Target, the DNA-entry nuclease from Paenibacillaceae: MQGDGVRYDRYNRMLYHPDYHPNQGKPYTTKENAYLCKHYIRGQVKTLALDMGRTEHSIRQHVNELRRLGQFDHYKSMVFKDE

Starting nanobody, numbered sequentially along its chain: DVQLVESGGGLVNPGGSLRLSCAASGRTKDIPIMGWFRQAPGKEREFVVAITLSGHTEDAVSLEGRFTISRDNAKNTVYLQINSLRPEDTAVYYCASGRAAIGLDLSSLSSYDYWGQGTLVTVSS

Predicted complex (target, then binder):
Amino acid sequence: MQGDGVRYDRYNRMLYHPDYHPNQGKPYTTKENAYLCKHYIRGQVKTLALDMGRTEHSIRQHVNELRRLGQFDHYKSMVFKDE
Amino acid sequence: DVQLVESGGGLVNPGGSLRLSCAASGRTKDIPIMGWFRQAPGKEREFVVAITLSGHTEDAVSLEGRFTISRDNAKNTVYLQINSLRPEDTAVYYCASGRAAIGLDLSSLSSYDYWGQGTLVTVSS
């Protein structure tokens, strides 16, 4: 399954694979939105997507939505308490 | 499958330092998270520190920053630098690897799929 079953689109982005994308299709939590916006750096989306367990396509679409709603900077600046 | 082998454990005086290594082999391309846990006799295995593929790190606050993780992706190896060792740090230290952790609890044992056999660190009292 891992590695042997990995498929890519024409832009070399990993398609859905259950071992790499356990969060695919789940709503984004506040912690996830903050992590995403703090680490969304041009040229580094492949590693960010793997960190978050979501496809690169899903990550890019969600960032586009957060920017459209004016929420990107809100999440990027967010600070969490330790638990 | 991923195989993890820890090394670098041993006997050290209080206040000393150790560097542990964890070499990964098998299907090691783009491992989303790697981390360190420890287990003292009679206690539950506890989270120490973890690192993501992008280089983000999280550590247990109770350890006061004395534990630092780094990752060498070319060697498929993570390192744990342990400074200012105390007798209470005596434990078996385990390396672990897992799937993506954001949205999952990095400190939870269930976030990690593969585990090493551990390396013993003993801090003399």
């Amino acid at each position: 399954m891992q590695g042997d079953g990995v498929r890519y689109d024409r832009y070399n982005r990993m398609l859905y694979h259950p071992d790499y994308h356990p969060n695919q299709g789940k709503p984004y939590t506040t912690k996830e939105n903050a992590y995403l916006c703090k680490h969304y750096i041009r040229g580094q989306v492949k590693t960010l997507a793997l960190d978050m367990g979501r496809t690169e396509h899903s990550i890019r679409q969600h960032v586009n939505e957060l920017r459209r709603l004016g929420q990107f900077d809100h999440y990027k600046s967010m600070v969490f308490k330790d638990e | 499958d991923v195989q993890l082998v820890e090394s670098g454990g041993g006997l050290v005086n209080p206040g000393g330092s150790l560097r542990l290594s964890c070499a990964a082999s098998g299907r090691t391309k783009d491992i989303p998270i790697m981390g360190w846990f420890r287990q003292a006799p009679g206690k539950e295995r506890e989270f120490v520190v973890a690192i993501t593929l992008s280089g983000h790190t999280e550590d247990a606050v109770s350890l006061e920053g004395r534990f630092t993780i780094s990752r060498d992706n070319a060697k498929n190896t993570v390192y744990l630098q342990i400074n200012s060792l105390r007798p209470e740090d005596t434990a078996v230290y385990y390396c672990a690897s897992g799937r993506a952790a954001i949205g999952l609890d990095l400190s939870s044992l269930s976030s990690y799929d593969y585990w090493g056999q551990g390396t013993l660190v003993t801090v003399s009292s």

All structures and binding effects were computed, and none was measured.

## Design 1: p.Lys29Gly

Lys29 in the binder's CDR1 only grazed target Tyr8 and Tyr20. With p.Lys29Gly, predicted affinity was essentially unchanged, and the starting nanobody remained the current lead. Glycine made no lasting contact, suggesting that the lysine had contributed little.

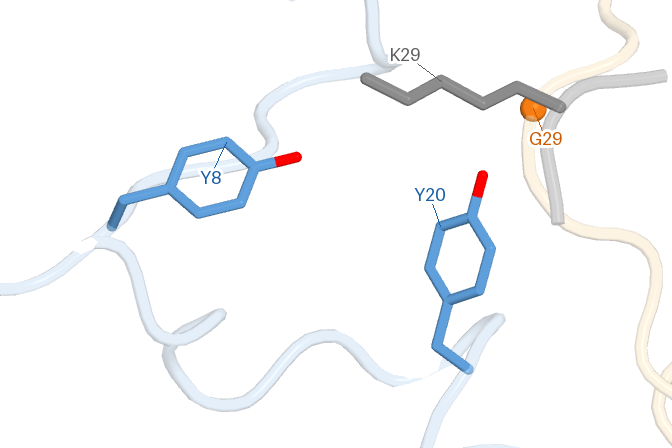
Binder p.Lys29Gly near target Tyr8 and Tyr20, with the old side chain gray, the new one orange and target residues blue. In every panel, a dashed line is a polar contact in that particular model; the text counts only contacts that most of the models share.

## Design 2: p.Ser54Lys

The substitution p.Ser54Lys removed a CDR2 serine that hydrogen-bonded to target Tyr35 and Asp51. Predicted affinity fell, and the lysine was dropped. No reliable binding arrangement emerged, leaving the cause uncertain.

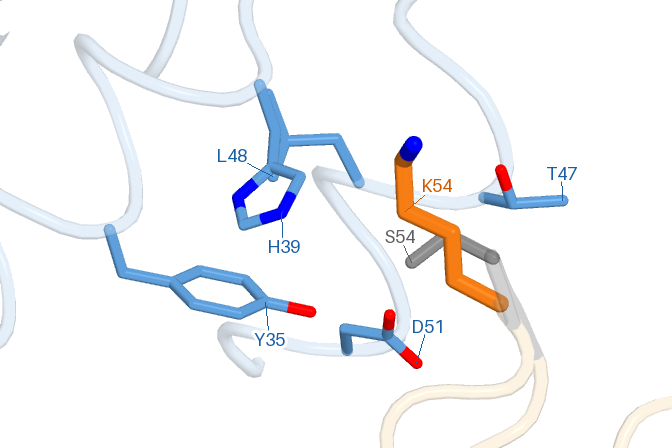
Binder p.Ser54Lys with target Tyr35, His39 and Asp51.

## Design 3: p.Leu53Val

Binder Leu53 lay against target Thr47 and Leu50, its backbone hydrogen-bonded to Asp51. Shortening it through p.Leu53Val left predicted affinity about level, so leucine stayed. Valine preserved these contacts, which suggested that a smaller hydrophobic residue sufficed.

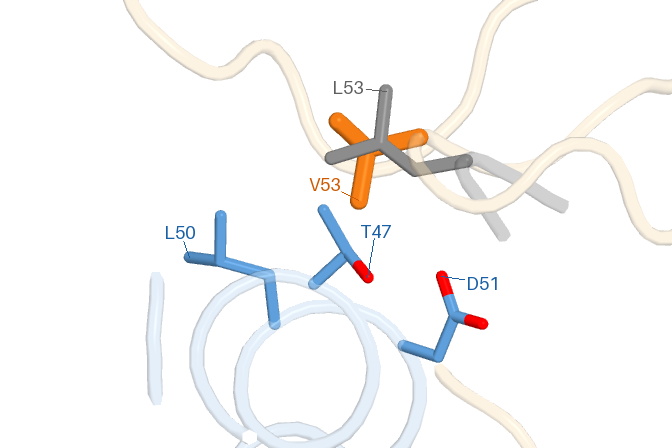
Binder p.Leu53Val beside target Thr47, Leu50 and Asp51.

## Design 4: p.Pro32Ile

In CDR1, p.Pro32Ile replaced a proline that brushed target Leu50 and Asp51. Predicted affinity rose sharply, making this the current lead. Ile32 settled against target Leu50, while binder Lys29 reached target Asp19 and Tyr20, and binder His56 hydrogen-bonded to target His39. Better hydrophobic packing and release from proline's backbone constraint may both have helped.

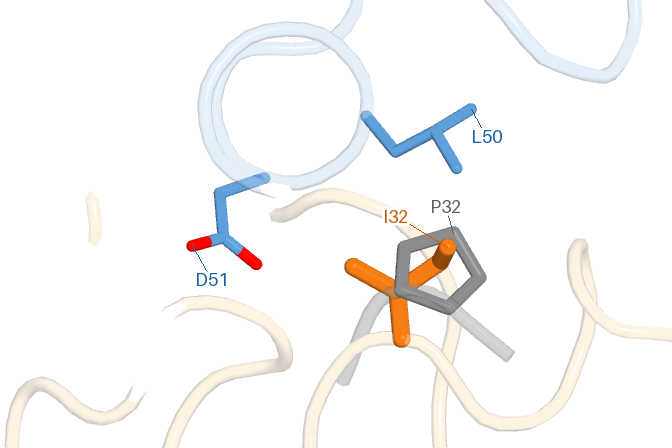
Binder p.Pro32Ile near target Leu50 and Asp51.

## Design 5: p.Arg27Tyr

Arg27 in CDR1 made only glancing contact with target Gln2, Gly3, Asp4 and Tyr20. Predicted affinity held steady after p.Arg27Tyr, which was not adopted. Tyrosine merely skimmed target Asp4 and Tyr20, so the position seemed peripheral.

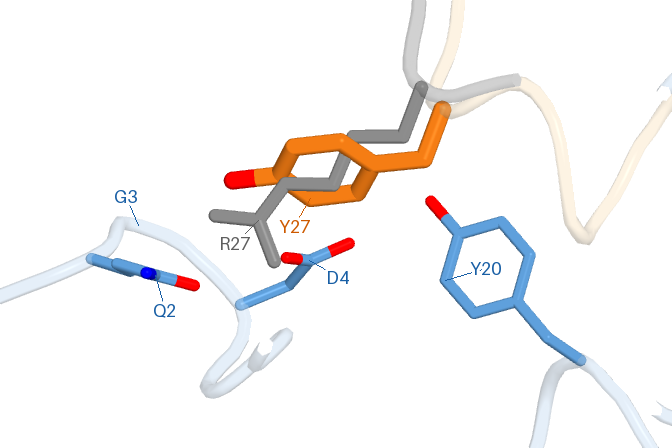
Binder p.Arg27Tyr near target Gln2, Asp4 and Tyr20.

## Design 6: p.Arg27Leu and p.Ile32Glu

This design combined p.Arg27Leu, at that loosely engaged position, with p.Ile32Glu, at the residue resting on target Leu50. Predicted affinity fell steeply, and both were discarded. The complex could not be modelled confidently. A charge against hydrophobic Leu50 was the likelier culprit, though it was not tested alone.

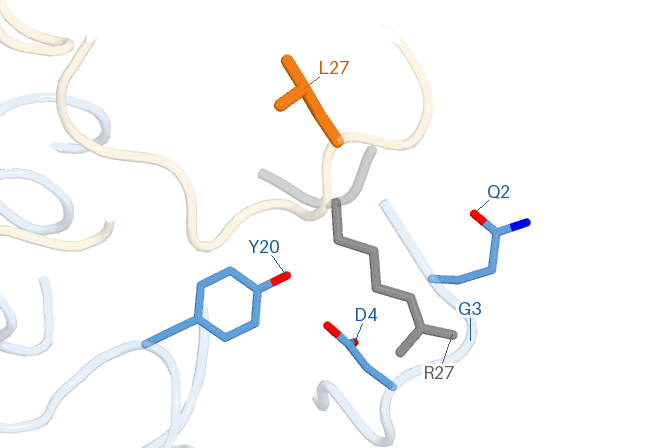
Binder p.Arg27Leu, overlaid on the earlier design's pose, near target Gln2, Asp4 and Tyr20.

## Design 7: p.Ile32Val and p.Leu53Asp

Both p.Ile32Val and p.Leu53Asp altered binder residues touching target Leu50, with Leu53 also meeting Thr47 and Asp51. A large fall in predicted affinity left the current lead in place. No dependable pose was found. Aspartate may have been poorly suited to a hydrophobic patch beside acidic Asp51, but valine's share was unknown.

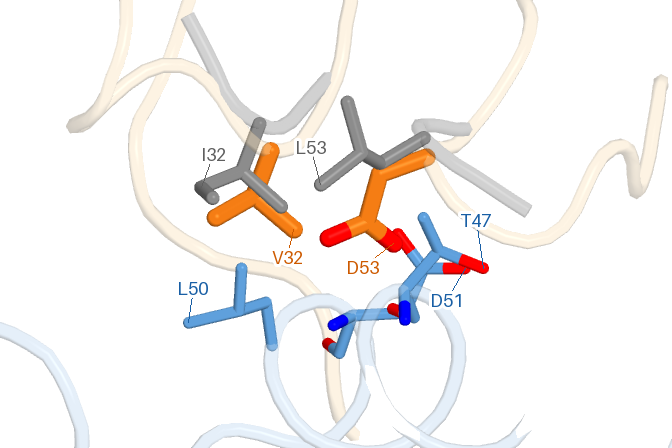
Binder p.Ile32Val and p.Leu53Asp, overlaid on the earlier design's pose, with target Thr47, Leu50 and Asp51.

## Design 8: p.Lys29Tyr and p.His56Val

Binder Lys29 lay against target Asp19 and Tyr20, while His56 in CDR2 touched target Tyr35 and hydrogen-bonded to His39. Together, p.Lys29Tyr and p.His56Val raised predicted affinity and gave the next current lead. Both new residues kept the same packing partners, although valine gave up the hydrogen bond. Better nonpolar contact with the target's rings was plausible, but neither substitution could be credited separately.

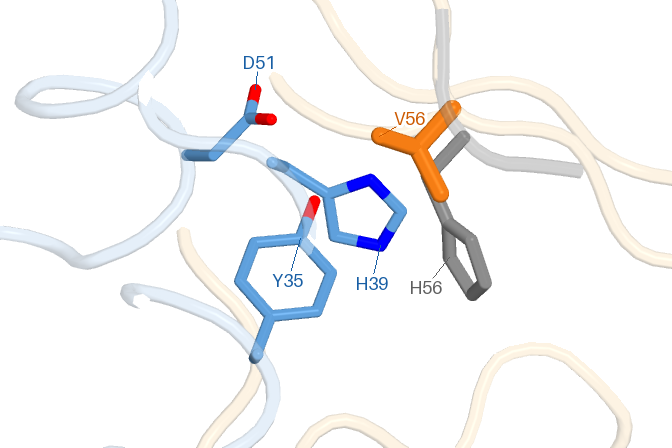
Binder p.His56Val beside target Tyr35 and His39.

## Design 9: p.Tyr29Leu and p.Ser54Asn

Here p.Tyr29Leu changed the binder's contact with target Asp19 and Tyr20, and p.Ser54Asn changed a serine now touching target Thr47 and Leu48 and hydrogen-bonding to Asp51. Predicted affinity declined, and neither was kept. Leu29 retained its partners, while Asn54 traded the side-chain bond to Asp51 for bonds to Thr47 and the Leu48 backbone. The pose shifted and binder Leu104 left target Tyr35, possibly outweighing the new bonds.

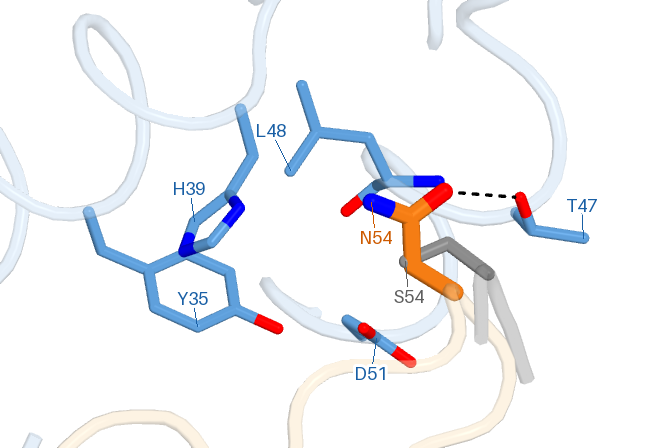
Binder p.Ser54Asn with target Thr47, Leu48 and Asp51.

## Design 10: p.Ser54Lys and p.Leu106His

The same serine, beside target Thr47, Leu48 and Asp51, underwent p.Ser54Lys, alongside p.Leu106His at a CDR3 position without steady target contact. Predicted affinity rose, and the pair entered the current lead. Lys54 extended to target His39, His106 grazed target Lys31, and binder Glu58 formed a salt bridge with that lysine. Since Lys54 had lowered predicted affinity in design 2, its effect may have depended on the intervening substitutions, or His106 may have supplied the gain.

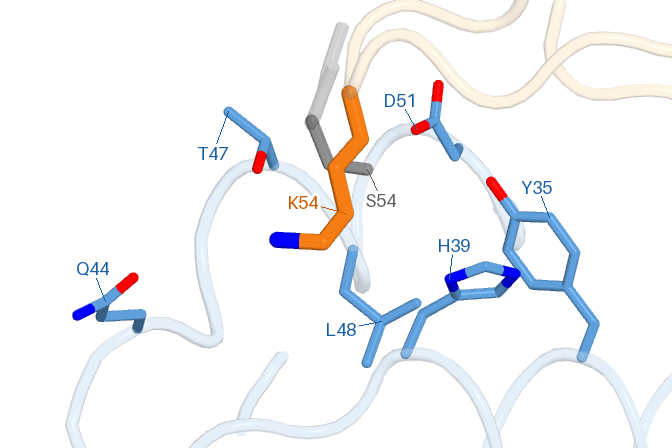
Binder p.Ser54Lys among target His39, Thr47, Leu48 and Asp51.

## Design 11: p.Lys54Leu

Binder Lys54 rested on target His39, Thr47 and Leu48, with a backbone hydrogen bond to Asp51. With p.Lys54Leu, predicted affinity rose, and this became the current lead. Leucine kept those contacts and added target Tyr35 and Gln44. It probably filled the space between these helical and loop residues better, without burying a charge.

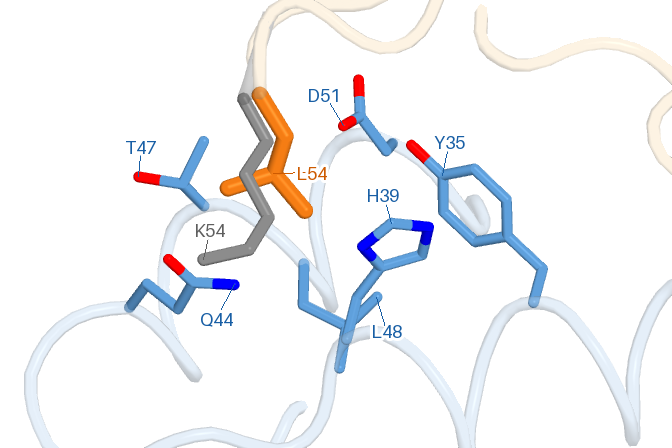
Binder p.Lys54Leu among target Tyr35, His39, Gln44, Thr47 and Leu48.

## Design 12: p.Asp59Arg and p.Arg99Ser

The substitution p.Asp59Arg changed a CDR2 residue with no stable target partner, while p.Arg99Ser removed a CDR3 salt bridge to target Asp19. Predicted affinity dropped, so neither was carried forward. The new residues did not engage the target, and binder Glu58 also lost its bridge to target Lys31. These lost charge pairs offered a likely explanation, without isolating either substitution.

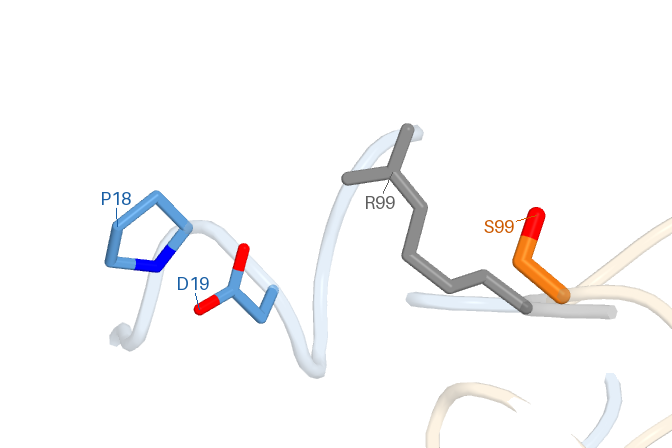
Binder p.Arg99Ser near target Pro18 and Asp19.

## Design 13: p.Leu104Glu

Leu104 in CDR3 packed against target Lys31, Glu32 and Tyr35 and hydrogen-bonded to Lys31 through its backbone. Introducing p.Leu104Glu lowered predicted affinity, and leucine was retained. Glutamate held none of those contacts. Despite the nearby lysine, the site appeared to prefer nonpolar packing, and target Glu32 may have repelled the new charge.

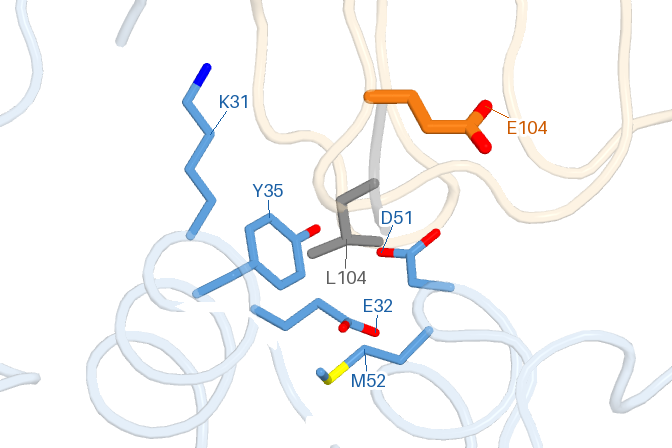
Binder p.Leu104Glu near target Lys31, Glu32 and Tyr35.

## Design 14: p.Leu54Val

Binder Leu54, which touched target Tyr35, His39, Gln44, Thr47 and Leu48, was shortened by p.Leu54Val. Predicted affinity fell, leaving the current lead unchanged. Valine no longer reached target His39, the pose moved, and the bridge from binder Glu58 to target Lys31 disappeared. The side chain was probably too short for the site.

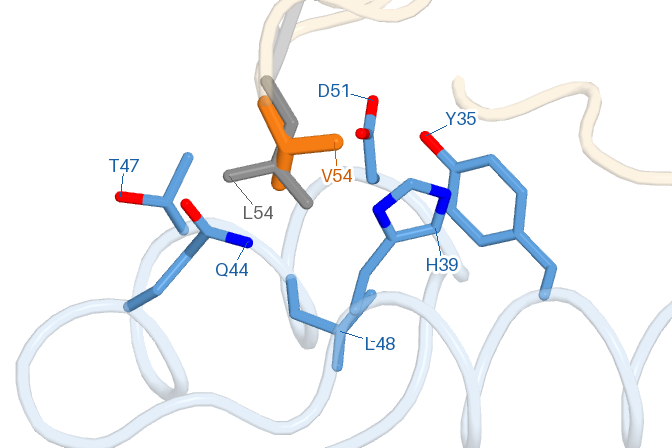
Binder p.Leu54Val with target Tyr35, His39, Gln44 and Leu48.

## Design 15: p.Asp59Pro and p.Ile102Val

This design paired p.Asp59Pro, at a position without steady contact, with p.Ile102Val, at a CDR3 residue lying on target Pro22 and Lys26. Predicted affinity barely moved, and neither was taken up. Pro59 remained unengaged, Val102 only brushed target Asn23 and Lys26, and binder Gly103 lost its backbone bond to Asn23. This edge of the interface seemed tolerant.

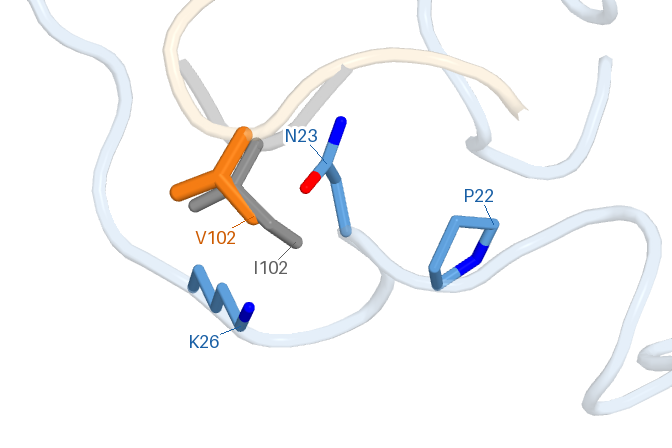
Binder p.Ile102Val near target Pro22, Asn23 and Lys26.

## Design 16: p.Leu54Phe

With p.Leu54Phe, an aromatic ring replaced the binder leucine nestled among target Tyr35, His39, Gln44, Thr47 and Leu48. Predicted affinity fell markedly, and the design was set aside. Phenylalanine lost both the packing with target Tyr35 and the backbone bond to Asp51, and binder Thr52 no longer lay against Tyr35. The ring was probably too bulky for CDR2 to seat properly.

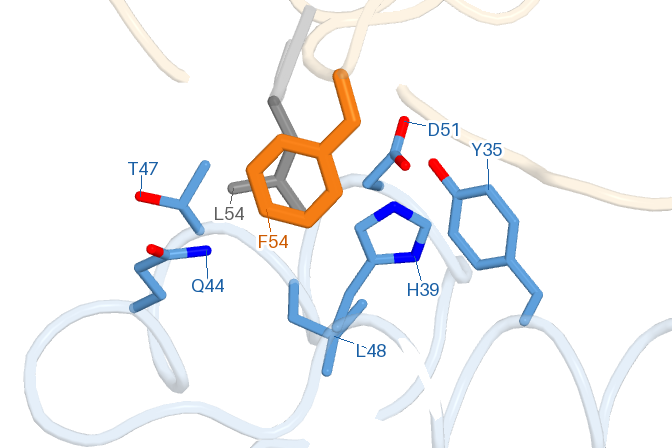
Binder p.Leu54Phe with target Tyr35, His39, Leu48 and Asp51.

## Design 17: p.Thr28Leu and p.Leu54Phe

The substitution p.Thr28Leu, at a CDR1 residue touching target Tyr20, accompanied p.Leu54Phe in the site between target Tyr35 and Leu48. Predicted affinity fell relative to the current lead, and both were rejected. Leu28 still met Tyr20. Phe54 kept the backbone bond to target Asp51 this time but missed Tyr35 and Gln44, again suggesting a poor fit for the ring.

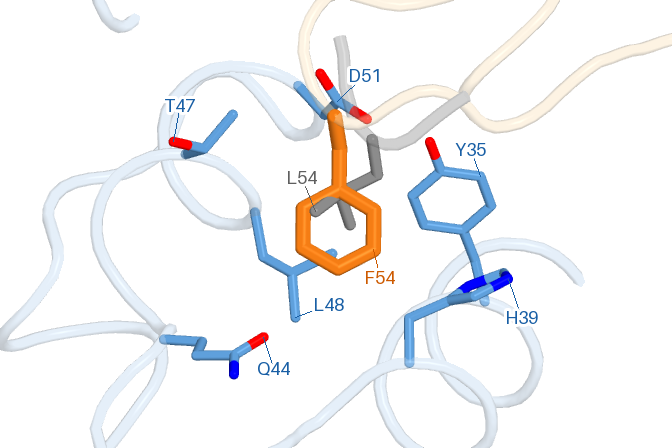
Binder p.Leu54Phe among target Tyr35, His39, Gln44 and Asp51.

## The final design and the target's preferences

Design 11 was the best overall, with a confidently modelled interface and predicted affinity far above the start. It carried p.Lys29Tyr, p.Pro32Ile, p.Ser54Leu, p.His56Val and p.Leu106His.

Final sequence: DVQLVESGGGLVNPGGSLRLSCAASGRTYDIIIMGWFRQAPGKEREFVVAITLLGVTEDAVSLEGRFTISRDNAKNTVYLQINSLRPEDTAVYYCASGRAAIGLDHSSLSSYDYWGQGTLVTVSS

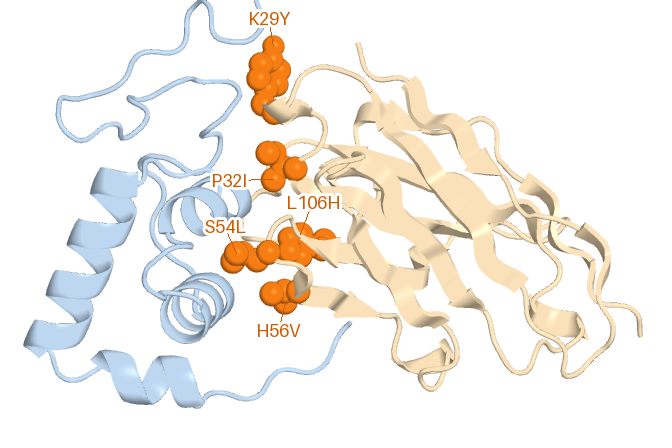
The final complex, with the target pale blue, the binder pale orange and side chains that differ from the start as orange spheres.

The predictions favored aliphatic side chains against the target's helices. Binder position 32 suited isoleucine on target Leu50, position 53 accepted leucine or valine beside it, and position 104 preferred leucine to glutamate against target Lys31, Glu32 and Tyr35. Position 54 did best with leucine, which spanned target Tyr35, His39, Gln44, Thr47 and Leu48. Binder Tyr29, on target His17, Asp19 and Tyr20, and Val56, on target Tyr35 and His39, were favored as a pair.

Polar contacts framed this packing in the model. Binder residues 52 to 54 hydrogen-bonded to target Asp51, the CDR3 backbone bonded to target Asn23 and Lys31, and binder Arg99 and Glu58 paired with target Asp19 and Lys31, respectively.

The predictions argued against valine or phenylalanine at binder position 54 and glutamate at 104. From paired substitutions, they more tentatively disfavored acidic residues at 32 or 53 and the loss of Arg99.